The target is a restriction endonuclease from Micrococcales.

Target sequence: MTAEETQELGREGVAIIKRWLEATTFIELPFDAYNNTLDCVQPHLNGRKTFDLKGHFLVGKKEPIVVECKRYSSPGGQYAEFQHFLAIAYSSSIKELDDLGGIRARHFLWVTYHPFNLTNWTQLETRDQMVKALEEHPEYLQGRDIDEDLVRAISSRIMVLVFNPKQEALSLTRSELNLFRVHIDRKADSL

Starting binder: MTFQELIKLLFMLFNLLAIILNGPDISNDEIIEKFAKIADSLTDEDSEDFKKRSKKAVKDGDEDGILKVFKEVQVFLNEKIEKA

Predicted starting complex, target first:
């Protein structure tokens, strides 16, 4: 019937995404599923999910982040996996609230080499998409009602990123950004 | 703008670059529209300058100009994020 459509990136592919994110954003990712498997586990109401990378932002409130890295050999299948990711993001956040009495505002990043149909990728980060994912996969709720305030908060921390290998060479690194600041004093205020 | 909003704009910027690099799935008009959305989220006079320069660069097929606008928006967003 359907051939396998999902391809795991492997250690090298995950390392490339880690290097790129750390070089160009304010994210530090000290843990990966290949070297630090237990650190990358997030419990949820229906079990556990091992993410590919885990870390935190380096600025602001230094909120935690988990990263799922995907490469697909052909179109199809990615949206169904993404629905599980959204439902897991909600479910793991509820589990964390239950277990710890409060949550740090965890961010959930989906990084893919093969963008979905590109017309409306920002729609994938919406409240409606998270609700749809939970309705399609109610096992992640384990009998709980969908809490719209939590959906709003958690969906605001869903981030979808398309990766192209050329981006490392074309994006400014944090080191390069610092050099621009030193050399463009007046321009920094007007940019 | 909140920290979350600024981070999402930065990722929007990276997604736009990735989509351009992946080839023909996006029209010049759509690229201009997406740059304009990012610029509209920036306040003040900077947004109009970024819009004008991105529109001209895309229309002219000026890859260096597109990358220059991209990097300038990246600098601007990183400054905002550090202060958020």
């Amino acid at each position: 019937m359907t051939a396998e459509e999902t391809q795991e990136l492997g250690r090298e592919g995950v390392a490339i995404i880690k290097r790129w994110l750390e070089a160009t954003t304010f994210i530090e990712l000290p843990f990966d599923a290949y070297n630090n498997t237990l650190d990358c586990v997030q419990p949820h109401l229906n079990g556990r999910k091992t993410f590919d990378l885990k870390g935190h932002f380096l600025v602001g409130k230094k909120e935690p982040i988990v990263v799922e890295c995907k490469r697909y050999s052909s179109p199809g299948g990615q949206y169904a996996e993404f629905q599980h990711f959204l439902a897991i993001a909600y479910s793991s956040s509820i589990k964390e609230l239950d277990d710890l009495g409060g949550i740090r505002a965890r961010h959930f990043l989906w990084v893919t080499y093969h963008p979905f149909n590109l017309t409306n990728w920002t729609q994938l980060e919406t409240r409606d998409q998270m609700v749809k994912a939970l309705e399609e996969h109610p096992e992640y709720l384990q009998g709980r009602d969908i809490d719209e305030d939590l959906v709003r908060a958690i969906s605001s921390r869903i981030m979808v990123l398309v990766f192209n290998p050329k981006q490392e060479a074309l994006s400014l690194t944090r080191s390069e950004l610092n050099l621009f600041r030193v050399h463009i004093d007046r321009k920094a205020d007007s940019l | 703008m909140t920290f979350q909003e600024l981070i999402k704009l930065l990722f929007m910027l990276f997604n736009l670059l990735a989509i351009i690099l992946n080839g023909p799935d996006i029209s010049n008009d759509e690229i201009i529209e997406k740059f304009a959305k990012i610029a509209d989220s920036l306040t003040d006079e900077d947004s109009e300058d970024f819009k004008k320069r991105s529109k001209k660069a895309v229309k002219d097929g000026d890859e260096d100009g597109i990358l220059k606008v991209f990097k300038e928006v990246q600098v601007f967003l990183n400054e905002k994020i550090e202060k958020a």

All structures and changes in binding described here are computed predictions, not measurements.

## Trial 1

Do binder substitutions Phe14 to Leu and Ala84 to Asn improve predicted binding over the parent sequence, the best design so far? No, it is on a par, and neither is kept.

Like Phe, Leu14 in helix 1 rests against target Trp20 and hydrogen-bonds through its backbone to Gln167, so an aromatic ring seems dispensable. Binder position 84 makes no steady contact either way.

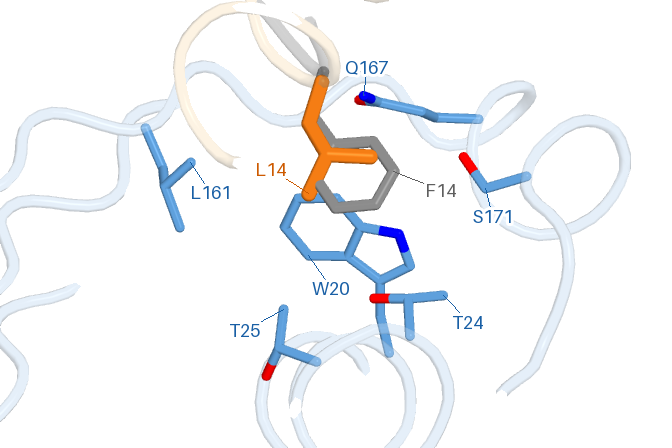
Phe14 to Leu near target Trp20 and Gln167, with the old side chain gray, the new one orange and target residues blue. The close-ups each come from a single predicted structure, whose polar contacts are dashed; some don't hold up in repeat predictions, and the text doesn't count them.

## Trial 2

Binder Phe14 to Val with Asp46 to Glu: keep, cut or indifferent? Cut; predicted binding worsens sharply.

The contacts do not explain this: Val14 retains target Trp20 and Gln167, and binder position 46 stays off the interface. Valine, shorter than leucine and less suited to helices, may fit poorly, though its effect is not isolated.

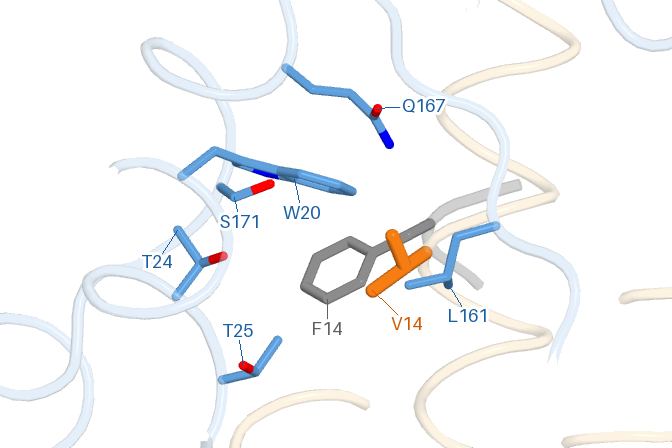
Phe14 to Val near target Trp20 and Gln167.

## Trial 3

True or false: binder Phe11 to His with Phe14 to Leu should favor binding. False; the pair is predicted to disfavor it.

Phe11, in helix 1, covers target Leu109, Met159 and Leu161. The smaller, more polar His loses Leu109. Since Leu14 appeared harmless in trial 1, His11 is the likelier cause.

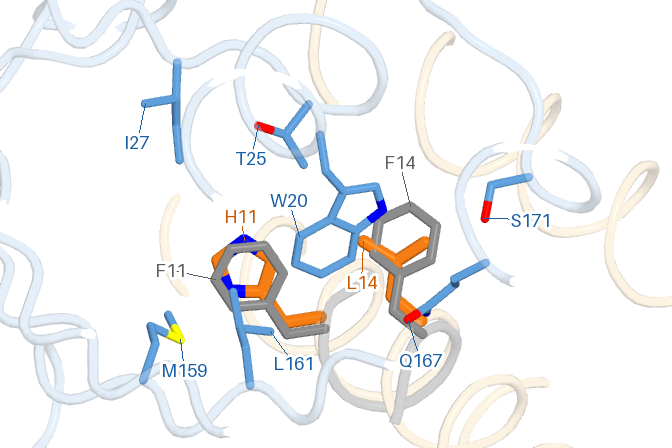
Phe11 to His and Phe14 to Leu near target Trp20, Met159 and Leu161.

## Trial 4

Does the binder improve with Asn22 to Pro and Asp46 to Pro? No, predicted binding declines.

Asn22, in a loop, hydrogen-bonds to target Asn164, whereas proline has no polar side chain and only grazes it. Pro46 makes no steady target contact but could disturb the binder's helix 3, so either substitution may be responsible.

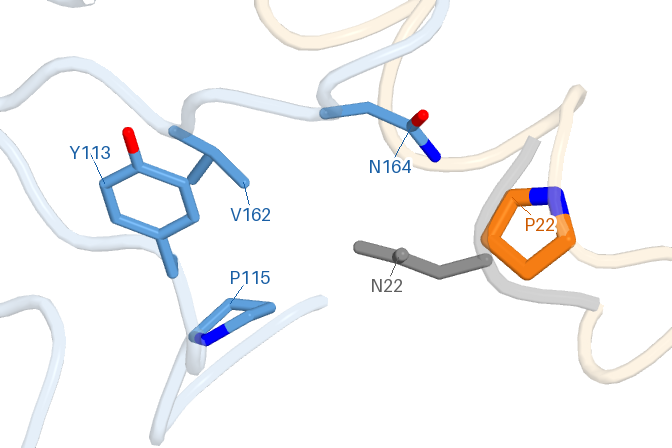
Asn22 to Pro near target Pro115 and Asn164.

## Trial 5

What is the call on binder Gln4 to Asn with Glu79 to Met? Keep; predicted binding improves, and both enter the parent sequence.

In helix 4, Met79 preserves Glu's contact with target Arg181 and adds Ile184, which binder Val75 now also reaches. A flexible nonpolar side chain plausibly suits this part of the target helix. Asn4, like Gln, only brushes the area around target His107, although its contribution cannot be separated out.

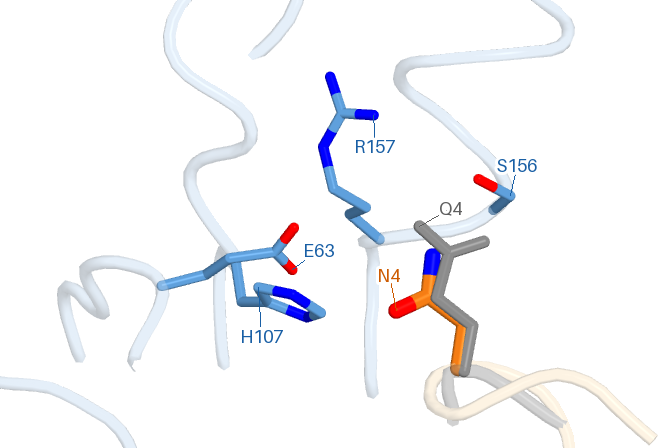
Gln4 to Asn near target Glu63, His107, Ser156 and Arg157.

## Trial 6

True or false: binder Phe3 to Val with Gln74 to Trp should strengthen binding. False; it is predicted to weaken.

Val3 keeps target Val59 and Gly60 but falls short of Phe57. Trp74, in helix 4, adds contact with target Thr24 and Ser171 yet gives up Gln's hydrogen bond to the Leu172 backbone. Either loss could outweigh the added surface.

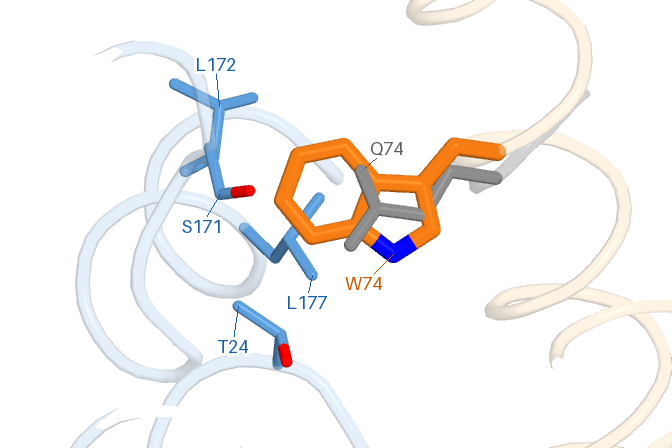
Gln74 to Trp near target Thr24, Ser171, Leu172 and Leu177.

## Trial 7

Is binding better with binder Asp25 to Ala and Phe76 to Arg? No, it is predicted to be about equal, so the parent sequence stays.

Ala25 touches target Leu118 as Asp did, suggesting that this loop needs no charge there. Arg76 retains only a trace of Phe's contact with target Ile184, which appears to be peripheral.

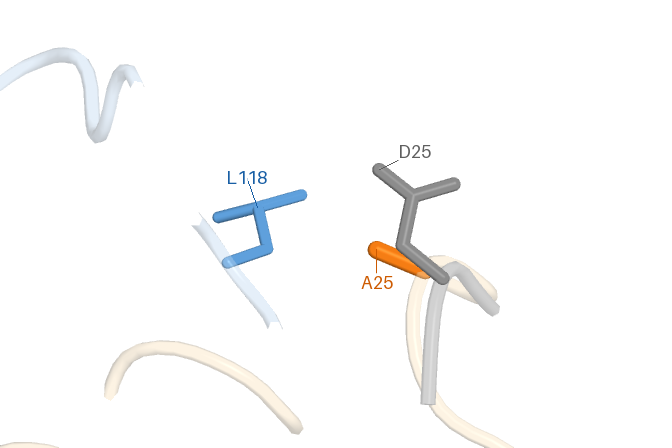
Asp25 to Ala beside target Leu118.

## Trial 8

Should binder Phe11 to Lys and Ala18 to Gly be kept or cut? Cut; predicted binding is far worse.

The variant cannot be placed reliably on the target, so its contacts are unknown. Lys11 would bring a charge to the nonpolar patch around target Leu161. Gly18 would remove the methyl group touching target Val162 and could loosen helix 1.

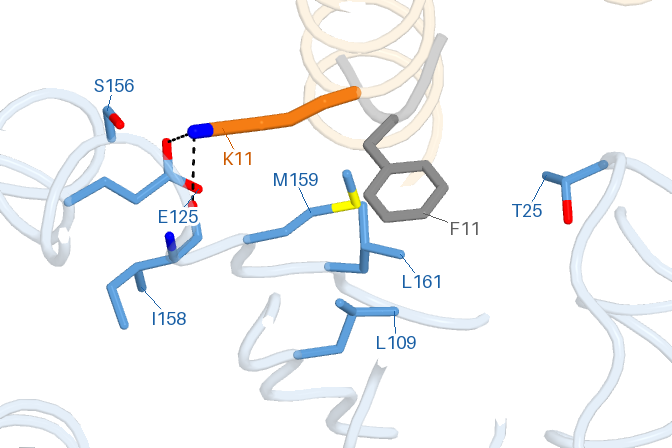
Phe11 to Lys near target Leu109, Met159 and Leu161.

## Trial 9

True or false: binder Lys8 to Arg with Ile19 to Phe should favor binding. False; predicted binding is essentially unaffected, and neither carries forward.

Arg8 preserves Lys's salt bridge to target Glu125 and its hydrogen bonds to the Ser155 and Ile158 backbones, adding one to Ser156. Phe19 extends beyond target Leu118 and Trp121 to Pro115 and Val162. These extra helix 1 contacts bring no evident net benefit.

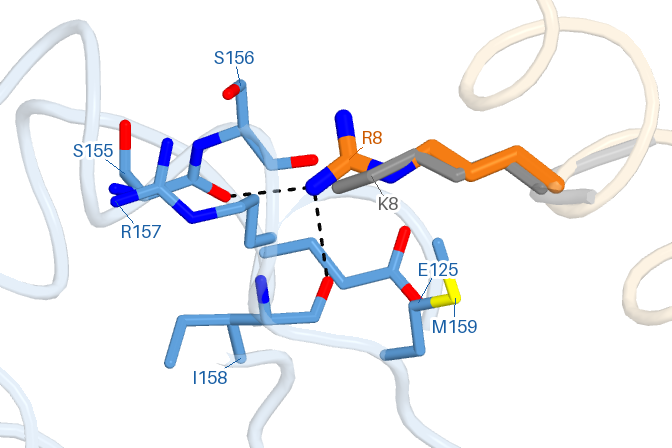
Lys8 to Arg near target Glu125, Ser155, Ser156 and Ile158.

## Trial 10

Do binder Phe3 to Asp and Asn15 to Leu improve on the parent sequence? No, predicted binding falls steeply.

No dependable binding arrangement emerges. In the parent, Asn15 lies against target Trp121 and hydrogen-bonds to the backbone of Val160 and Val162, which leucine's side chain cannot do. Asp3 would also put a charge beside target Phe57 and Val59, so both substitutions are suspect.

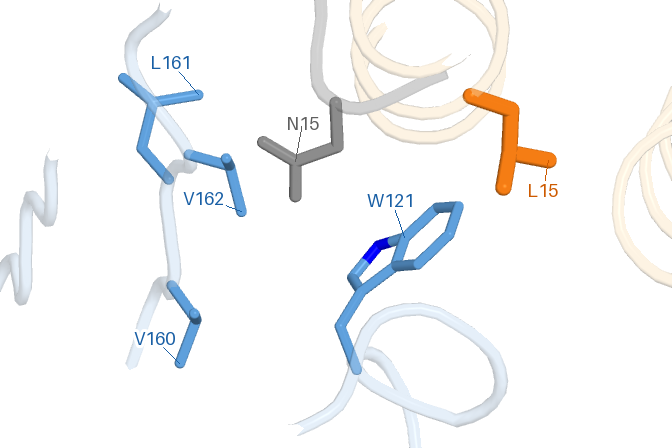
Asn15 to Leu, laid onto the earlier design's pose, near target Trp121, Val160 and Val162.

## Trial 11

Keep, cut or indifferent on binder Asn15 to Glu with Ala18 to Ser? Cut; predicted binding worsens greatly.

Again the placement is uncertain. Glu is longer than Asn, charged and without an amide hydrogen to donate, so it probably cannot pair with the target strand in the same way. Ser18 adds polarity beside target Val162 and may contribute too.

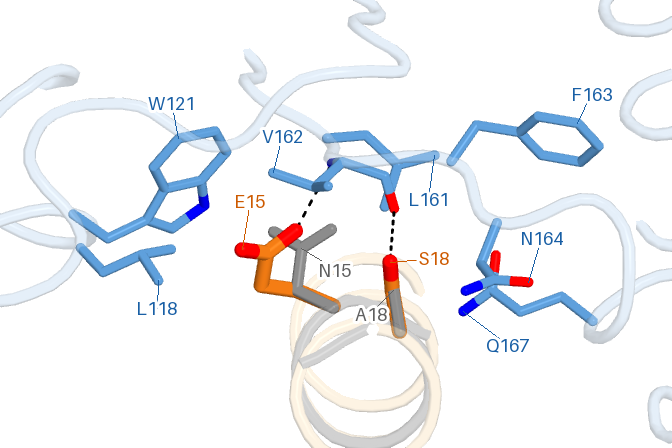
Asn15 to Glu and Ala18 to Ser near target Trp121, Leu161 and Val162.

## Trial 12

True or false: binder Phe11 to Leu with Leu67 to Ala should help binding. False; the prediction is weaker binding.

Leu11 is nonpolar, yet it loses target Leu109 just as His did, suggesting that reach matters as well as chemistry. Binder Asn15 also loses its packing against target Val162. Ala67 still touches target Leu170, but its smaller surface may add to the decline.

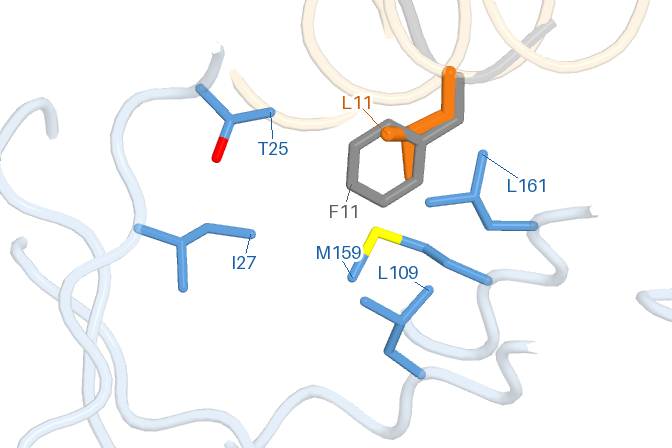
Phe11 to Leu near target Leu109, Met159 and Leu161.

## Trial 13

Does binding improve with binder Ala18 to His and Asn22 to Arg? No, it is predicted to decline.

His18 keeps target Val162, reaches Pro115 and hydrogen-bonds to Asn164, while Arg22 trades its predecessor's Asn164 bond for contact with Pro115. Binder Asn15, Leu21 and Asp25 each lose some packing, so the larger side chains may crowd this end of helix 1.

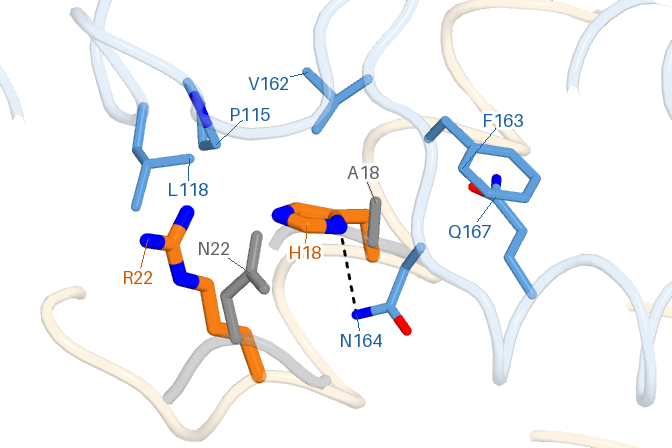
Ala18 to His and Asn22 to Arg near target Pro115, Val162 and Asn164.

## Trial 14

What is the call on binder Leu67 to Trp with Met79 to Asp? Cut; predicted binding worsens.

Asp79 forms a salt bridge with target Arg181 but loses Ile184. An exposed charge pair may be worth less than nonpolar contact here, consistent with trial 5. Trp67 meets only target Leu170, as Leu did, and its bulk could also be costly.

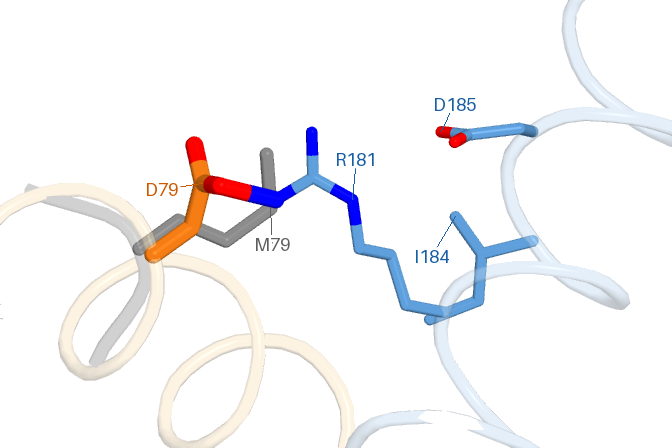
Met79 to Asp near target Arg181, Ile184 and Asp185.

## Trial 15

True or false: binder Asn78 to Leu with Glu82 to Ala should favor binding. True; predicted binding improves, and both join the parent sequence.

Leu78 keeps target Phe26 and exchanges Leu177 for Leu172 and Phe180, surroundings well suited to a nonpolar side chain. Ala82 retains Phe26 but gives up Glu's salt bridge to target Arg181. Helix 4 seems to settle differently: binder Lys71 now hydrogen-bonds to the target's Leu170 backbone, and binder Met79 faces Leu179, Phe180 and His183. Neither substitution can take sole credit.

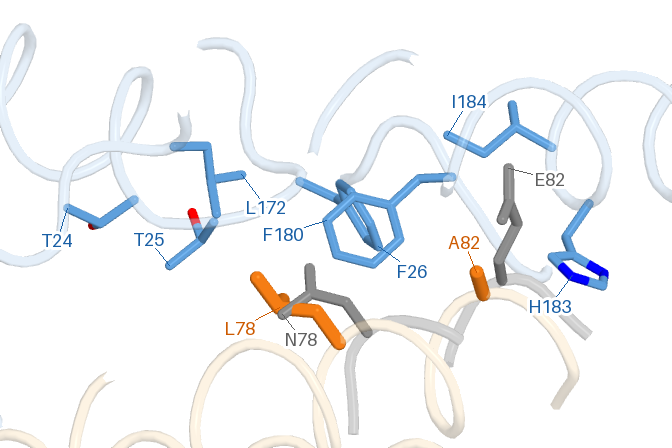
Asn78 to Leu and Glu82 to Ala near target Phe26, Leu172 and Phe180.

## Trial 16

Do binder Leu78 to Asn and Met79 to Glu improve on the parent sequence? No, predicted binding drops sharply.

Both restore starting residues. Asn78 leaves target Leu172 and Phe180 for Leu177, Glu79 returns to Arg181, and binder Lys71 loses its bond to target Leu170. With binder Asn4 and Ala82 still present, the decline points to the nonpolar pair at 78 and 79 as important to the earlier gains.

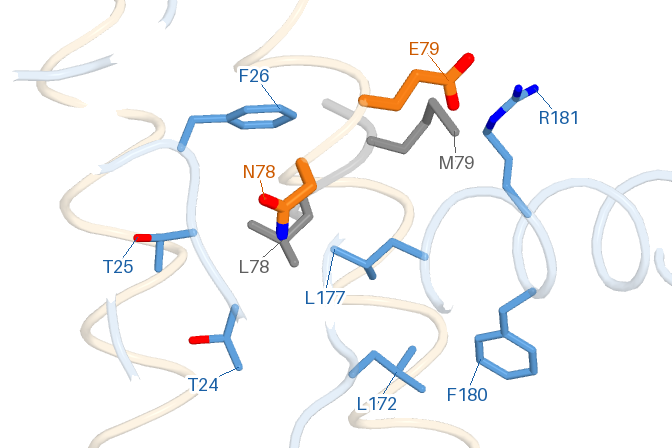
Leu78 to Asn and Met79 to Glu near target Phe26, Leu172, Phe180 and Arg181.

## What the target wants

The best design comes from trial 15 and carries Gln4 to Asn, Asn78 to Leu, Glu79 to Met and Glu82 to Ala. Its modelled interface is confident, and it is predicted to bind far better than the starting binder.

Final binder: MTFNELIKLLFMLFNLLAIILNGPDISNDEIIEKFAKIADSLTDEDSEDFKKRSKKAVKDGDEDGILKVFKEVQVFLLMKIAKA

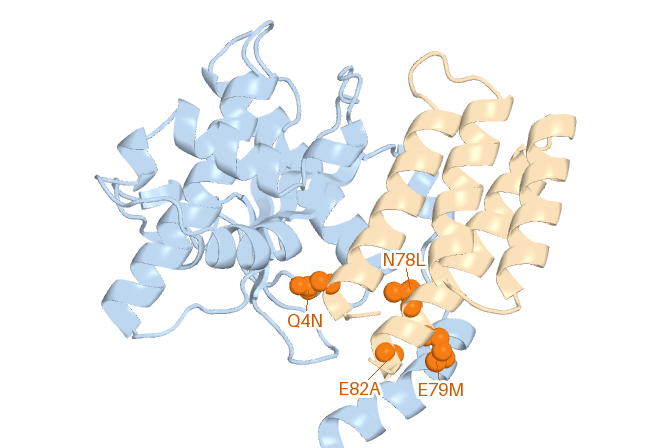
The final complex, with the target pale blue, the binder pale orange and side chains that differ from the start as orange spheres.

The predictions favor an interface carried by binder helices 1 and 4, though paired substitutions make each position's role an inference. Helix 1 does best with Phe3 against target Phe57, Phe11 across Leu109, Met159 and Leu161, and Phe or Leu at 14 against Trp20. Its polar anchors are Lys or Arg at 8, facing target Glu125, and Asn15, bonded to the backbone of target Val160 and Val162. Ala suits binder position 18 better than the alternatives tried.

On helix 4, the predictions favor nonpolar Leu78 and Met79 against the target surface formed by Phe26, Leu172, Leu179 and Phe180, with Gln74 bonding to the target backbone and Ala sufficient at 82.

They argue against smaller or charged side chains at binder positions 3 and 11, Val at 14, replacing Asn15, added bulk at 18 and 22, and trading the nonpolar contacts at 78 and 79 for polar ones, even when a salt bridge is on offer.